Mutating a minibinder against an alphaproteobacterial inorganic pyrophosphatase

The target is inorganic pyrophosphatase from Alphaproteobacteria: MDVSKLAIGKQPPSDINVVIEIPQGSAVKYEVDKDSGAVIVDRFLFTPMAYPASYGFIPGTLADDGDPADALVLTPAPVVPGAVIRARPIGVLNMEDESGIDEKIICVPHDKVHPQFSTVEKIEDLPEITRKAIEHFFTRYKDLEPNKWVKVTGWGDKAAAEAAITASIQRAAK

The starting binder is a helical miniprotein of 78 residues: SERLYNYYRSQFLEAMDFLRDAIENGESKQQIRQLANAAEYYYEMLRKAVGPDNLEEFDKYAKAYDELMDITDKVLAQ

Predicted structure:
């Protein structure tokens, strides 16, 4: 897979692609090496936890930290590392960690991929337990790693997510 | 916090540059509106992060933001 050839989406920022790195339910932190396209094991989670949704990045974007923008996609089943899923953003999870400010774009699959989330337009449309599980995961998953921590600072809405995606697209185009 | 302010300052200033460039280059109204939305988001995040030590600096940014949004509104109204 040549990541550099992947389109951002059919209509960014509202209709985008996400390259999945980590399947829902995984205790393995996979990464897609952008240069080789290889799926590598970055590490195993130190905590006995699992990713609450499928996690990856939006191709053709550049976040402030020099990597593509991160996305979490609420998939009805685990998605294998390297798969590209068409998605739409519904919000953003804001956090701070030992390396700085971090943002996770929260997405659902596009209706053409599966209609399960067709009525979900915003973070508040998700079940409360789903939101709490996502917060809990990111707050706690690094607890056993030396000198690492995460503080979840809040949720942003769909407009905030689209703003972050828009900025990351423009940064990549420079 | 100061860390948070510095982060959103960087993002805000960049978003302002992207919007300014899009207007100068005569990009589409759709693109200009998307960049304006991004600038607005980072402005609000910066405003929420303002503390006592950066009030005067933020006041300058607020003025520059208001001026650019006025220009943007006129461009989008054409």
């Amino acid at each position: 897979m040549d990541v550099s050839k992947l389109a951002i989406g059919k209509q960014p920022p509202s209709d985008i692609n996400v390259v999945i790195e980590i399947p829902q339910g995984s205790a393995v932190k996979y990464e897609v090496d952008k240069d080789s396209g290889a799926v590598i094991v970055d590490r195993f989670l130190f905590t006995p936890m699992a990713y609450p949704a499928s996690y990856g990045f939006i191709p053709g974007t550049l976040a402030d930290d020099g990597d593509p923008a991160d996305a979490l996609v609420l998939t009805p089943a685990p998605v294998v590392p390297g798969a590209v899923i068409r998605a739409r953003p519904i919000g953003v999870l804001n956090m701070e960690d030992e390396s700085g400010i971090d943002e996770k774009i929260i997405c659902v699959p596009h209706d053409k991929v599966h209609p399960q989330f067709s009525t979900v337009e915003k973070i508040e449309d998700l079940p409360e337990i789903t939101r709490k599980a996502i917060e809990h995961f990111f707050t706690r998953y690094k607890d056993l790693e030396p000198n690492k921590w995460v503080k979840v600072t809040g949720w942003g809405d769909k407009a905030a997510a689209e703003a972050a995606i828009t900025a990351s697209i423009q940064r990549a185009a420079k | 916090s100061e860390r948070l302010y510095n982060y959103y300052r960087s993002q805000f200033l960049e978003a302002m540059d992207f919007l300014r460039d899009a207007i100068e280059n005569g990009e589409s109204k759709q693109q200009i509106r998307q960049l304006a939305n991004a600038a607005e988001y980072y402005y609000e995040m910066l405003r929420k992060a303002v503390g006592p030590d950066n009030l005067e600096e933020f006041d300058k940014y607020a003025k520059a933001y208001d001026e650019l949004m006025d220009i943007t509104d006129k461009v989008l109204a054409q």

The site centres on a helical stretch of the target, where the small side chains of A159, A160, A163, A164, T166 and A167 lead to the polar Q170, R171 and, in the following loop, K174. Nearby are the target's P12 and P13, and I101 with the acidic D64, E96 and E103. The binder faces this surface with its first two helices. All structures and binding changes here are computed predictions, not experimental observations. Each trial starts from the best design so far, called the reference.

In trial 1, Q34→L renders the binder more potent in the prediction. On helix 2, the glutamine only grazes the target's P12, P13 and T166, whereas leucine settles against P13. A proline ring offers a nonpolar surface, which probably suits leucine better than an amide. L34 is carried forward.

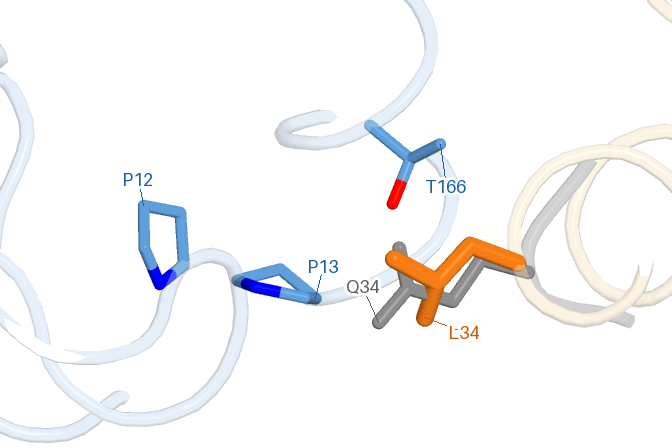
Q34→L beside target P12, P13 and T166, with the old side chain gray, the new one orange and target residues blue. The close-ups each come from a single predicted structure, whose polar contacts are dashed; the description keeps to bonds found in a majority of the models.

Trial 2 is Q11→R, which, put simply, is predicted to make the binder stick more tightly. The helix 1 glutamine only brushes the target's D64 and R171 in the reference. Arginine lies against D64 and forms a salt bridge with it, apparently outweighing the cost of approaching the positive R171. R11 is kept.

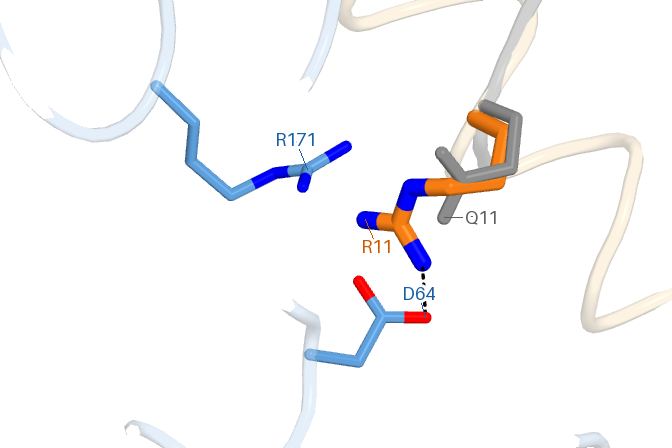
Q11→R beside target D64 and R171.

Following N37→Y in trial 3, the modelled complex is far less stable. Both side chains, on helix 2, merely skim the target's A163. Elsewhere, binder D21 loses its salt bridge to target K174, but the contacts do not clearly explain so large a drop. N37 stays.

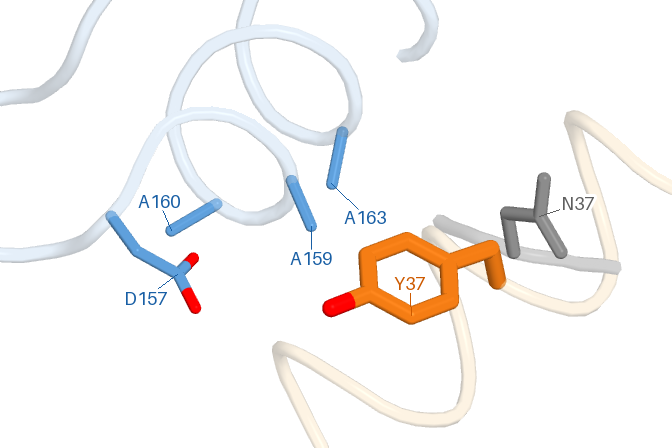
N37→Y beside target D157, A159, A160 and A163.

In trial 4, the interaction made by R3→N + R11→Y + Q30→T + L35→T loses much of its predicted strength. In the reference, binder R3 and R11 pair with target E96 and D64, L35 rests on target Q170, and Q30 grazes the target's own Q11. The variant cannot be placed reliably and is dropped. Removing both positive charges is a plausible cause, though no mutation is isolated.

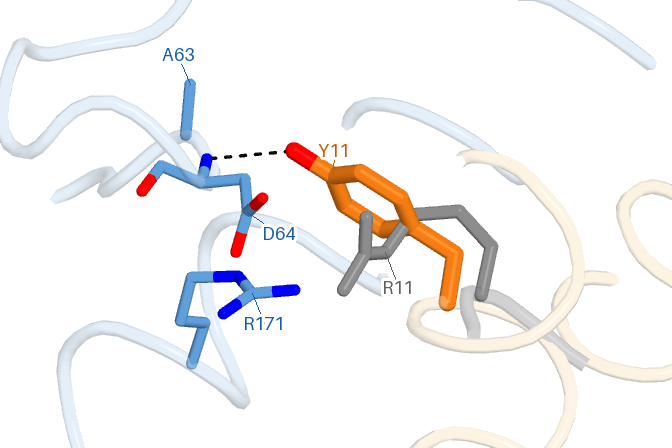
R11→Y beside target A63, D64 and R171.

Trial 5, Y42→D, renders the binder far less potent in the model. The helix 2 tyrosine lightly touches target E103, A163, A164 and A167, while aspartate holds no lasting contact. Binder R3 also loses its hydrogen bond to the backbone of target D97, and binder L4 leaves target I101. A short acid probably covers the alanines poorly and may repel E103. Y42 stays.

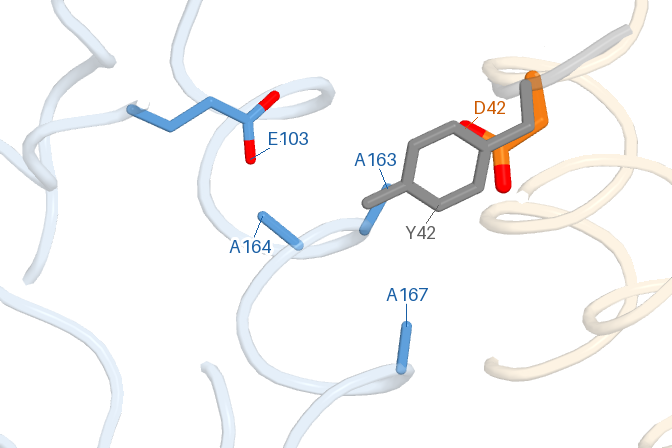
Y42→D beside target E103, A163, A164 and A167.

Trial 6, F18→L, is predicted to make the binder stick far less tightly. From helix 1, phenylalanine lies across target Q170, R171 and K174; with leucine, no dependable binding arrangement emerges. The broad ring likely covers the carbon portions of these long side chains in a way leucine cannot. F18 is retained.

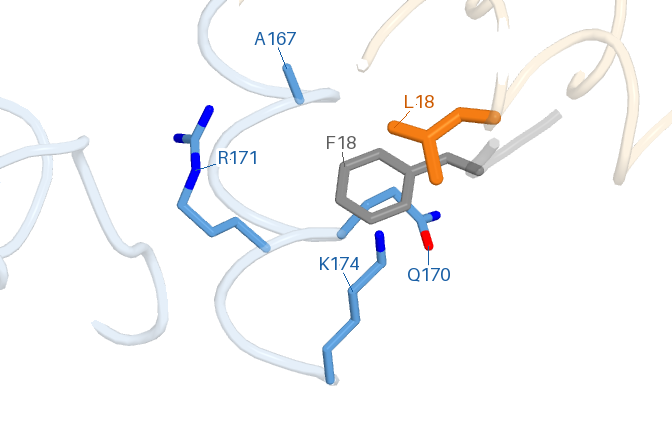
F18→L beside target A167, Q170, R171 and K174.

Following Y7→F + D21→E + Y41→V + M45→Q in trial 7, the computed complex is more stable. On helix 1, position 7 still meets target I101, and position 21 still pairs with target K174. On helix 2, valine adds target A159 to the A160 and A163 that tyrosine touched, while neither residue at 45 makes a persistent contact. Binder Y42 settles onto target A163, and binder L4 leaves I101. The smaller valine may let the helices fit more closely, but this trial alone cannot assign credit. All four mutations enter the reference.

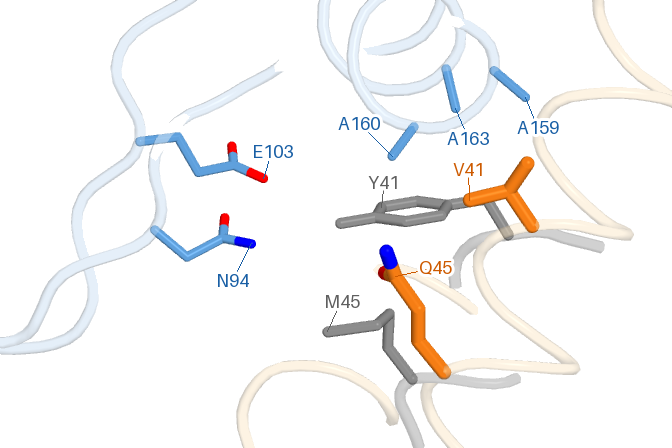
Y41→V and M45→Q beside target N94, E103, A159, A160 and A163.

In trial 8, the E21→K variant roughly keeps the predicted strength of the reference. The salt bridge to target K174 disappears, and lysine finds no regular partner. That bridge seems to contribute little, perhaps because water competes well for these charges. The reference keeps E21.

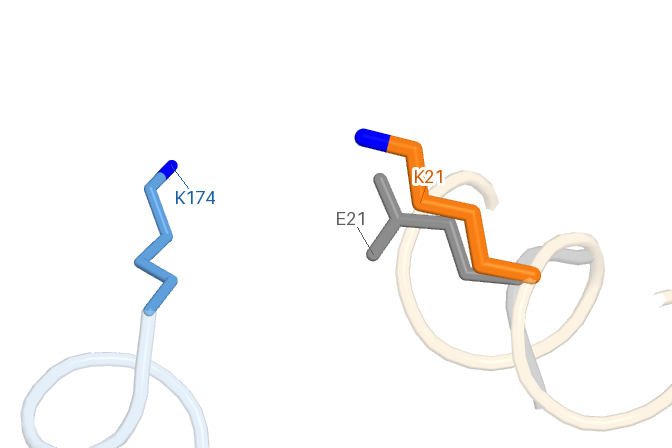
E21→K beside target K174.

Trial 9, F7→H + R11→L + F18→L + Q45→M, renders the binder far less potent in the prediction. In the reference, F7 meets target I101, R11 bridges target D64 and E103, F18 covers target A167, Q170, R171 and K174, and Q45 has no stable partner. The variant has no trustworthy placement and is discarded. F18→L was already very damaging alone and could suffice here, though the others may contribute.

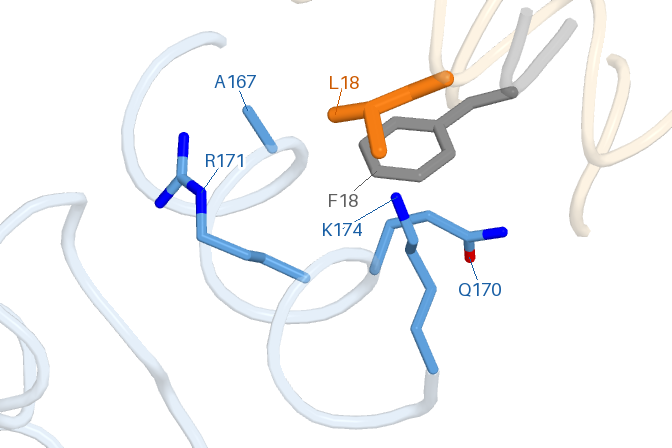
F18→L beside target A167, Q170, R171 and K174.

Trial 10 is V41→Y, which is expected to make the binder stick less tightly. The restored tyrosine still touches target A160 and A163 but gives up A159. This reversal isolates one part of trial 7 and suggests that compact valine fits the alanine surface better than a bulky ring. V41 stays.

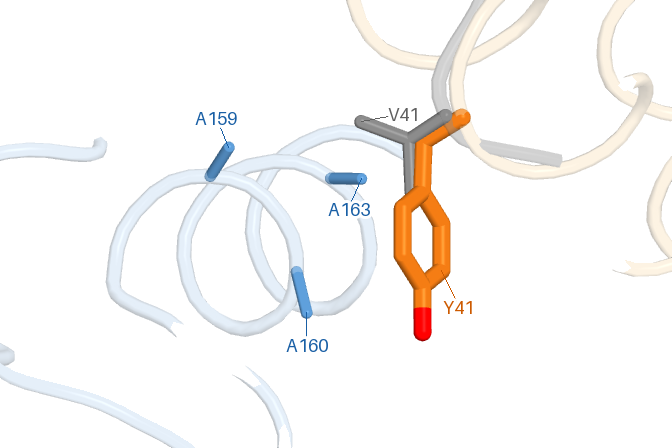
V41→Y beside target A159, A160 and A163.

Following F7→L in trial 11, the modelled complex is less stable. Leucine contacts target I101 just as phenylalanine does, but binder E14 now lies near the like-charged target D64. A flat ring may fit better here or hold helix 1 in a better position. F7 stays.

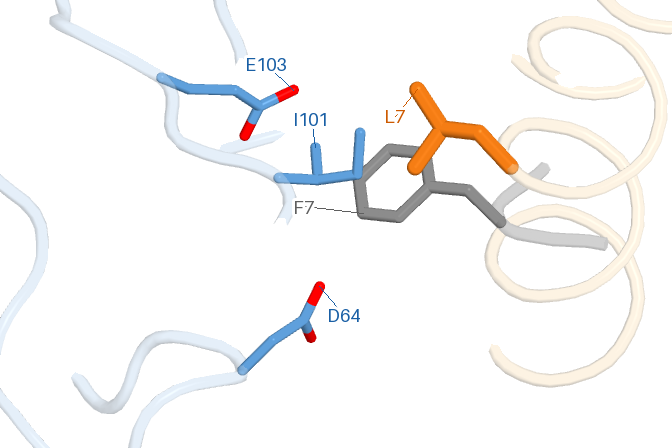
F7→L beside target D64, I101 and E103.

In trial 12, the F7→I variant loses predicted strength against the reference. Contact with target I101 again survives and binder E14 again approaches target D64, while binder R11 moves away from target R171. With both aliphatic replacements falling short, shape seems to matter beyond hydrophobicity. The reference is unchanged.

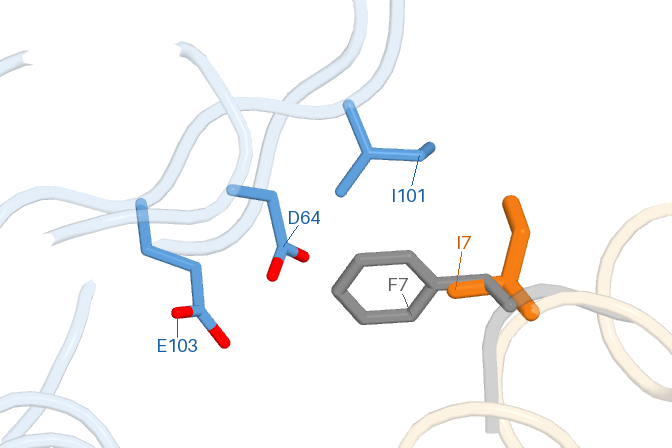
F7→I beside target D64, I101 and E103.

Trial 13, E14→D, renders the binder far less potent in the model. Either acid forms a salt bridge from helix 1 to target R171, so the contacts do not explain the loss. Aspartate is one methylene shorter and might reach its partner only with poorer geometry. E14 is retained.

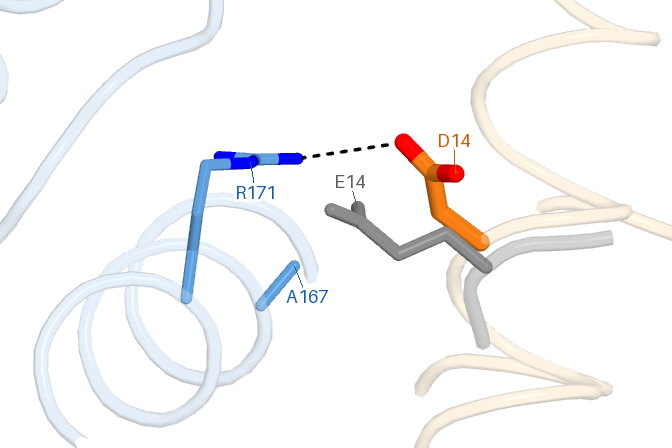
E14→D beside target A167 and R171.

Trial 14, F7→H + R11→Q + L34→Q + V41→Y, is predicted to make the binder stick far less tightly. H7 and Q34 still rest on target I101 and P13, respectively. Binder Q11 trades the salt bridges to target D64 and E103 for a hydrogen bond to R171, Y41 misses target A159, and Y42 no longer sits on target A163. Undoing several favorable mutations probably adds up, and the variant is dropped.

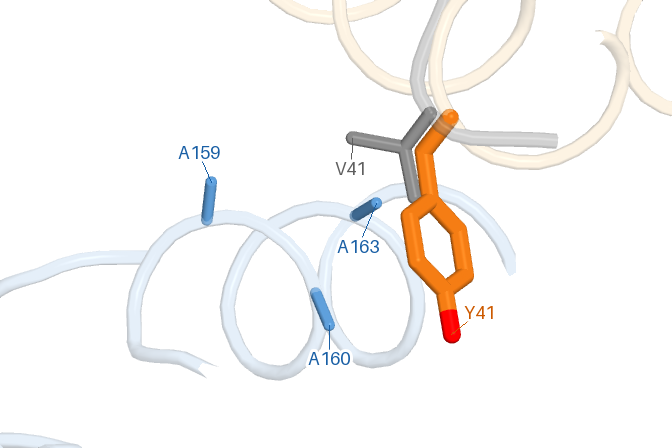
V41→Y beside target A159, A160 and A163.

Following R11→Q alone in trial 15, the computed complex is less stable. Glutamine only skims target D64 and R171, the salt bridges to D64 and E103 vanish, and binder E14 ends up near D64. This supports a positive charge at 11, and the milder loss suggests that trial 14's other mutations also mattered. R11 stays.

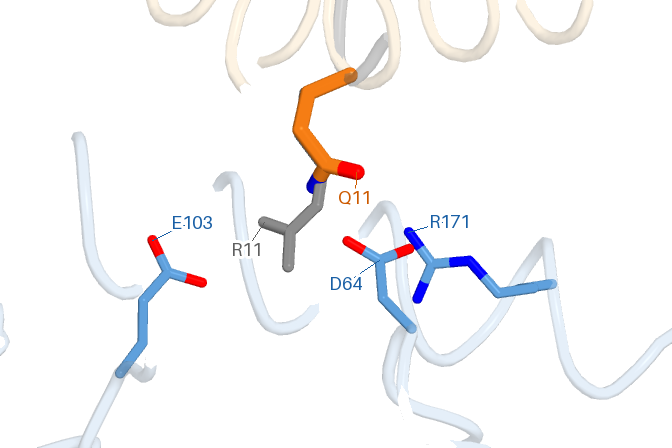
R11→Q beside target D64, E103 and R171.

In trial 16, the D53→E variant keeps about the same predicted strength. This binder loop position makes no sustained target contact with either acid, so a swap that preserves charge presumably has little to disturb. D53 remains.

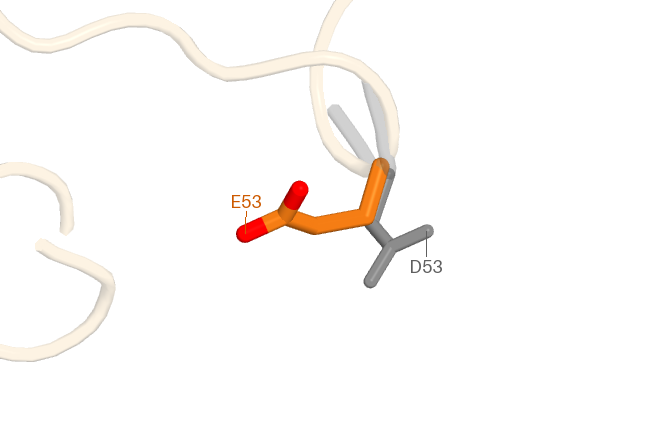
D53→E, with no target residue close enough to be drawn.

Trial 17, F7→H + R11→K + E21→D + V75→I, leaves the binder about as potent in the prediction. Histidine keeps a ring on target I101, lysine pairs with target D64 though not E103, and aspartate maintains the bridge to target K174. Position 75, on helix 3, stays out of the interface. The essential chemistry seems preserved, although gains and losses could cancel. None is carried forward.

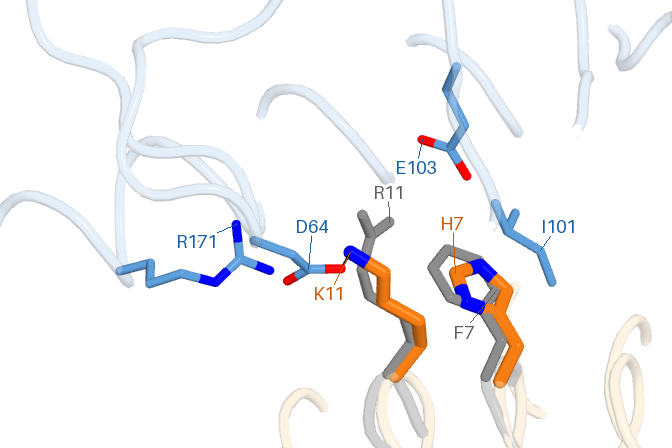
R11→K and F7→H beside target D64, I101, E103 and R171.

Trial 18, R3→M + F7→V + R11→H + L34→E, is expected to make the binder stick far less tightly. Methionine loses the salt bridge from helix 1 to target E96, and histidine offers a hydrogen bond to target D64 in place of arginine's bridges. Valine still meets target I101, but glutamate only brushes target P12, P13 and T166. Binder E14 approaches target D64, and Y42 gains contact with target A167. Weaker charge pairing and poorer packing probably share the blame, and the variant is set aside.

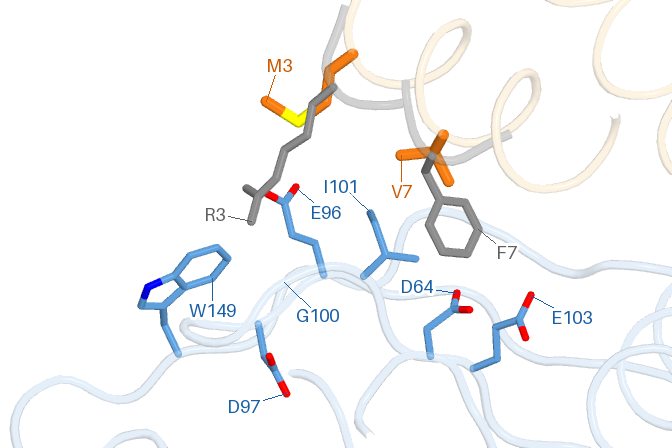
R3→M and F7→V beside target D64, E96, D97, G100, I101, E103 and W149.

The best design is the one from trial 7, which carries Y7→F + Q11→R + D21→E + Q34→L + Y41→V + M45→Q and is predicted to bind far better than the start, with a confidently modelled interface: SERLYNFYRSRFLEAMDFLREAIENGESKQQIRLLANAAEVYYEQLRKAVGPDNLEEFDKYAKAYDELMDITDKVLAQ

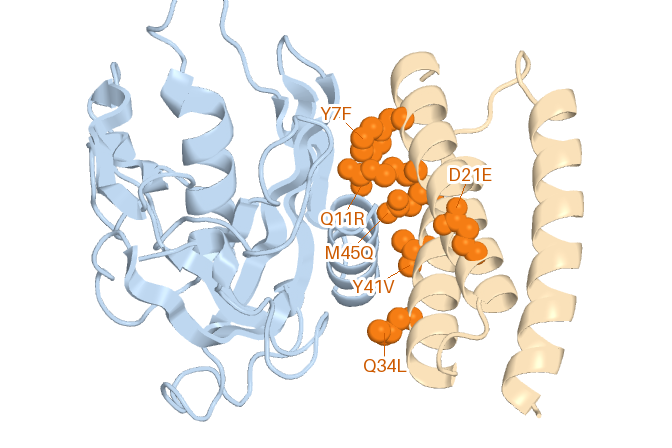
The final complex, with the target pale blue, the binder pale orange and side chains that differ from the start as orange spheres.

On binder helix 1, the predictions favor an aromatic ring at 7 against target I101, a long positive side chain at 11 for D64 and E103, glutamate at 14 for R171, and phenylalanine at 18 across A167, Q170, R171 and K174. Binder R3 pairs with target E96 but is never tested alone, while the salt bridge from position 21 appears dispensable.

On helix 2, they favor leucine at 34 against target P13, compact valine at 41 on the target's alanines, and tyrosine at 42, which rests on target A163 and hydrogen bonds to the backbone of A164. Binder Q31 and L35 meet target Q170, and A38 meets target A163 and T166, though their individual preferences are untested. The changes to avoid, by these predictions, are replacing the rings at 7 or 18 with aliphatic side chains, removing the charge at 11, shortening the acid at 14, and putting tyrosine at 37 or 41 or aspartate at 42.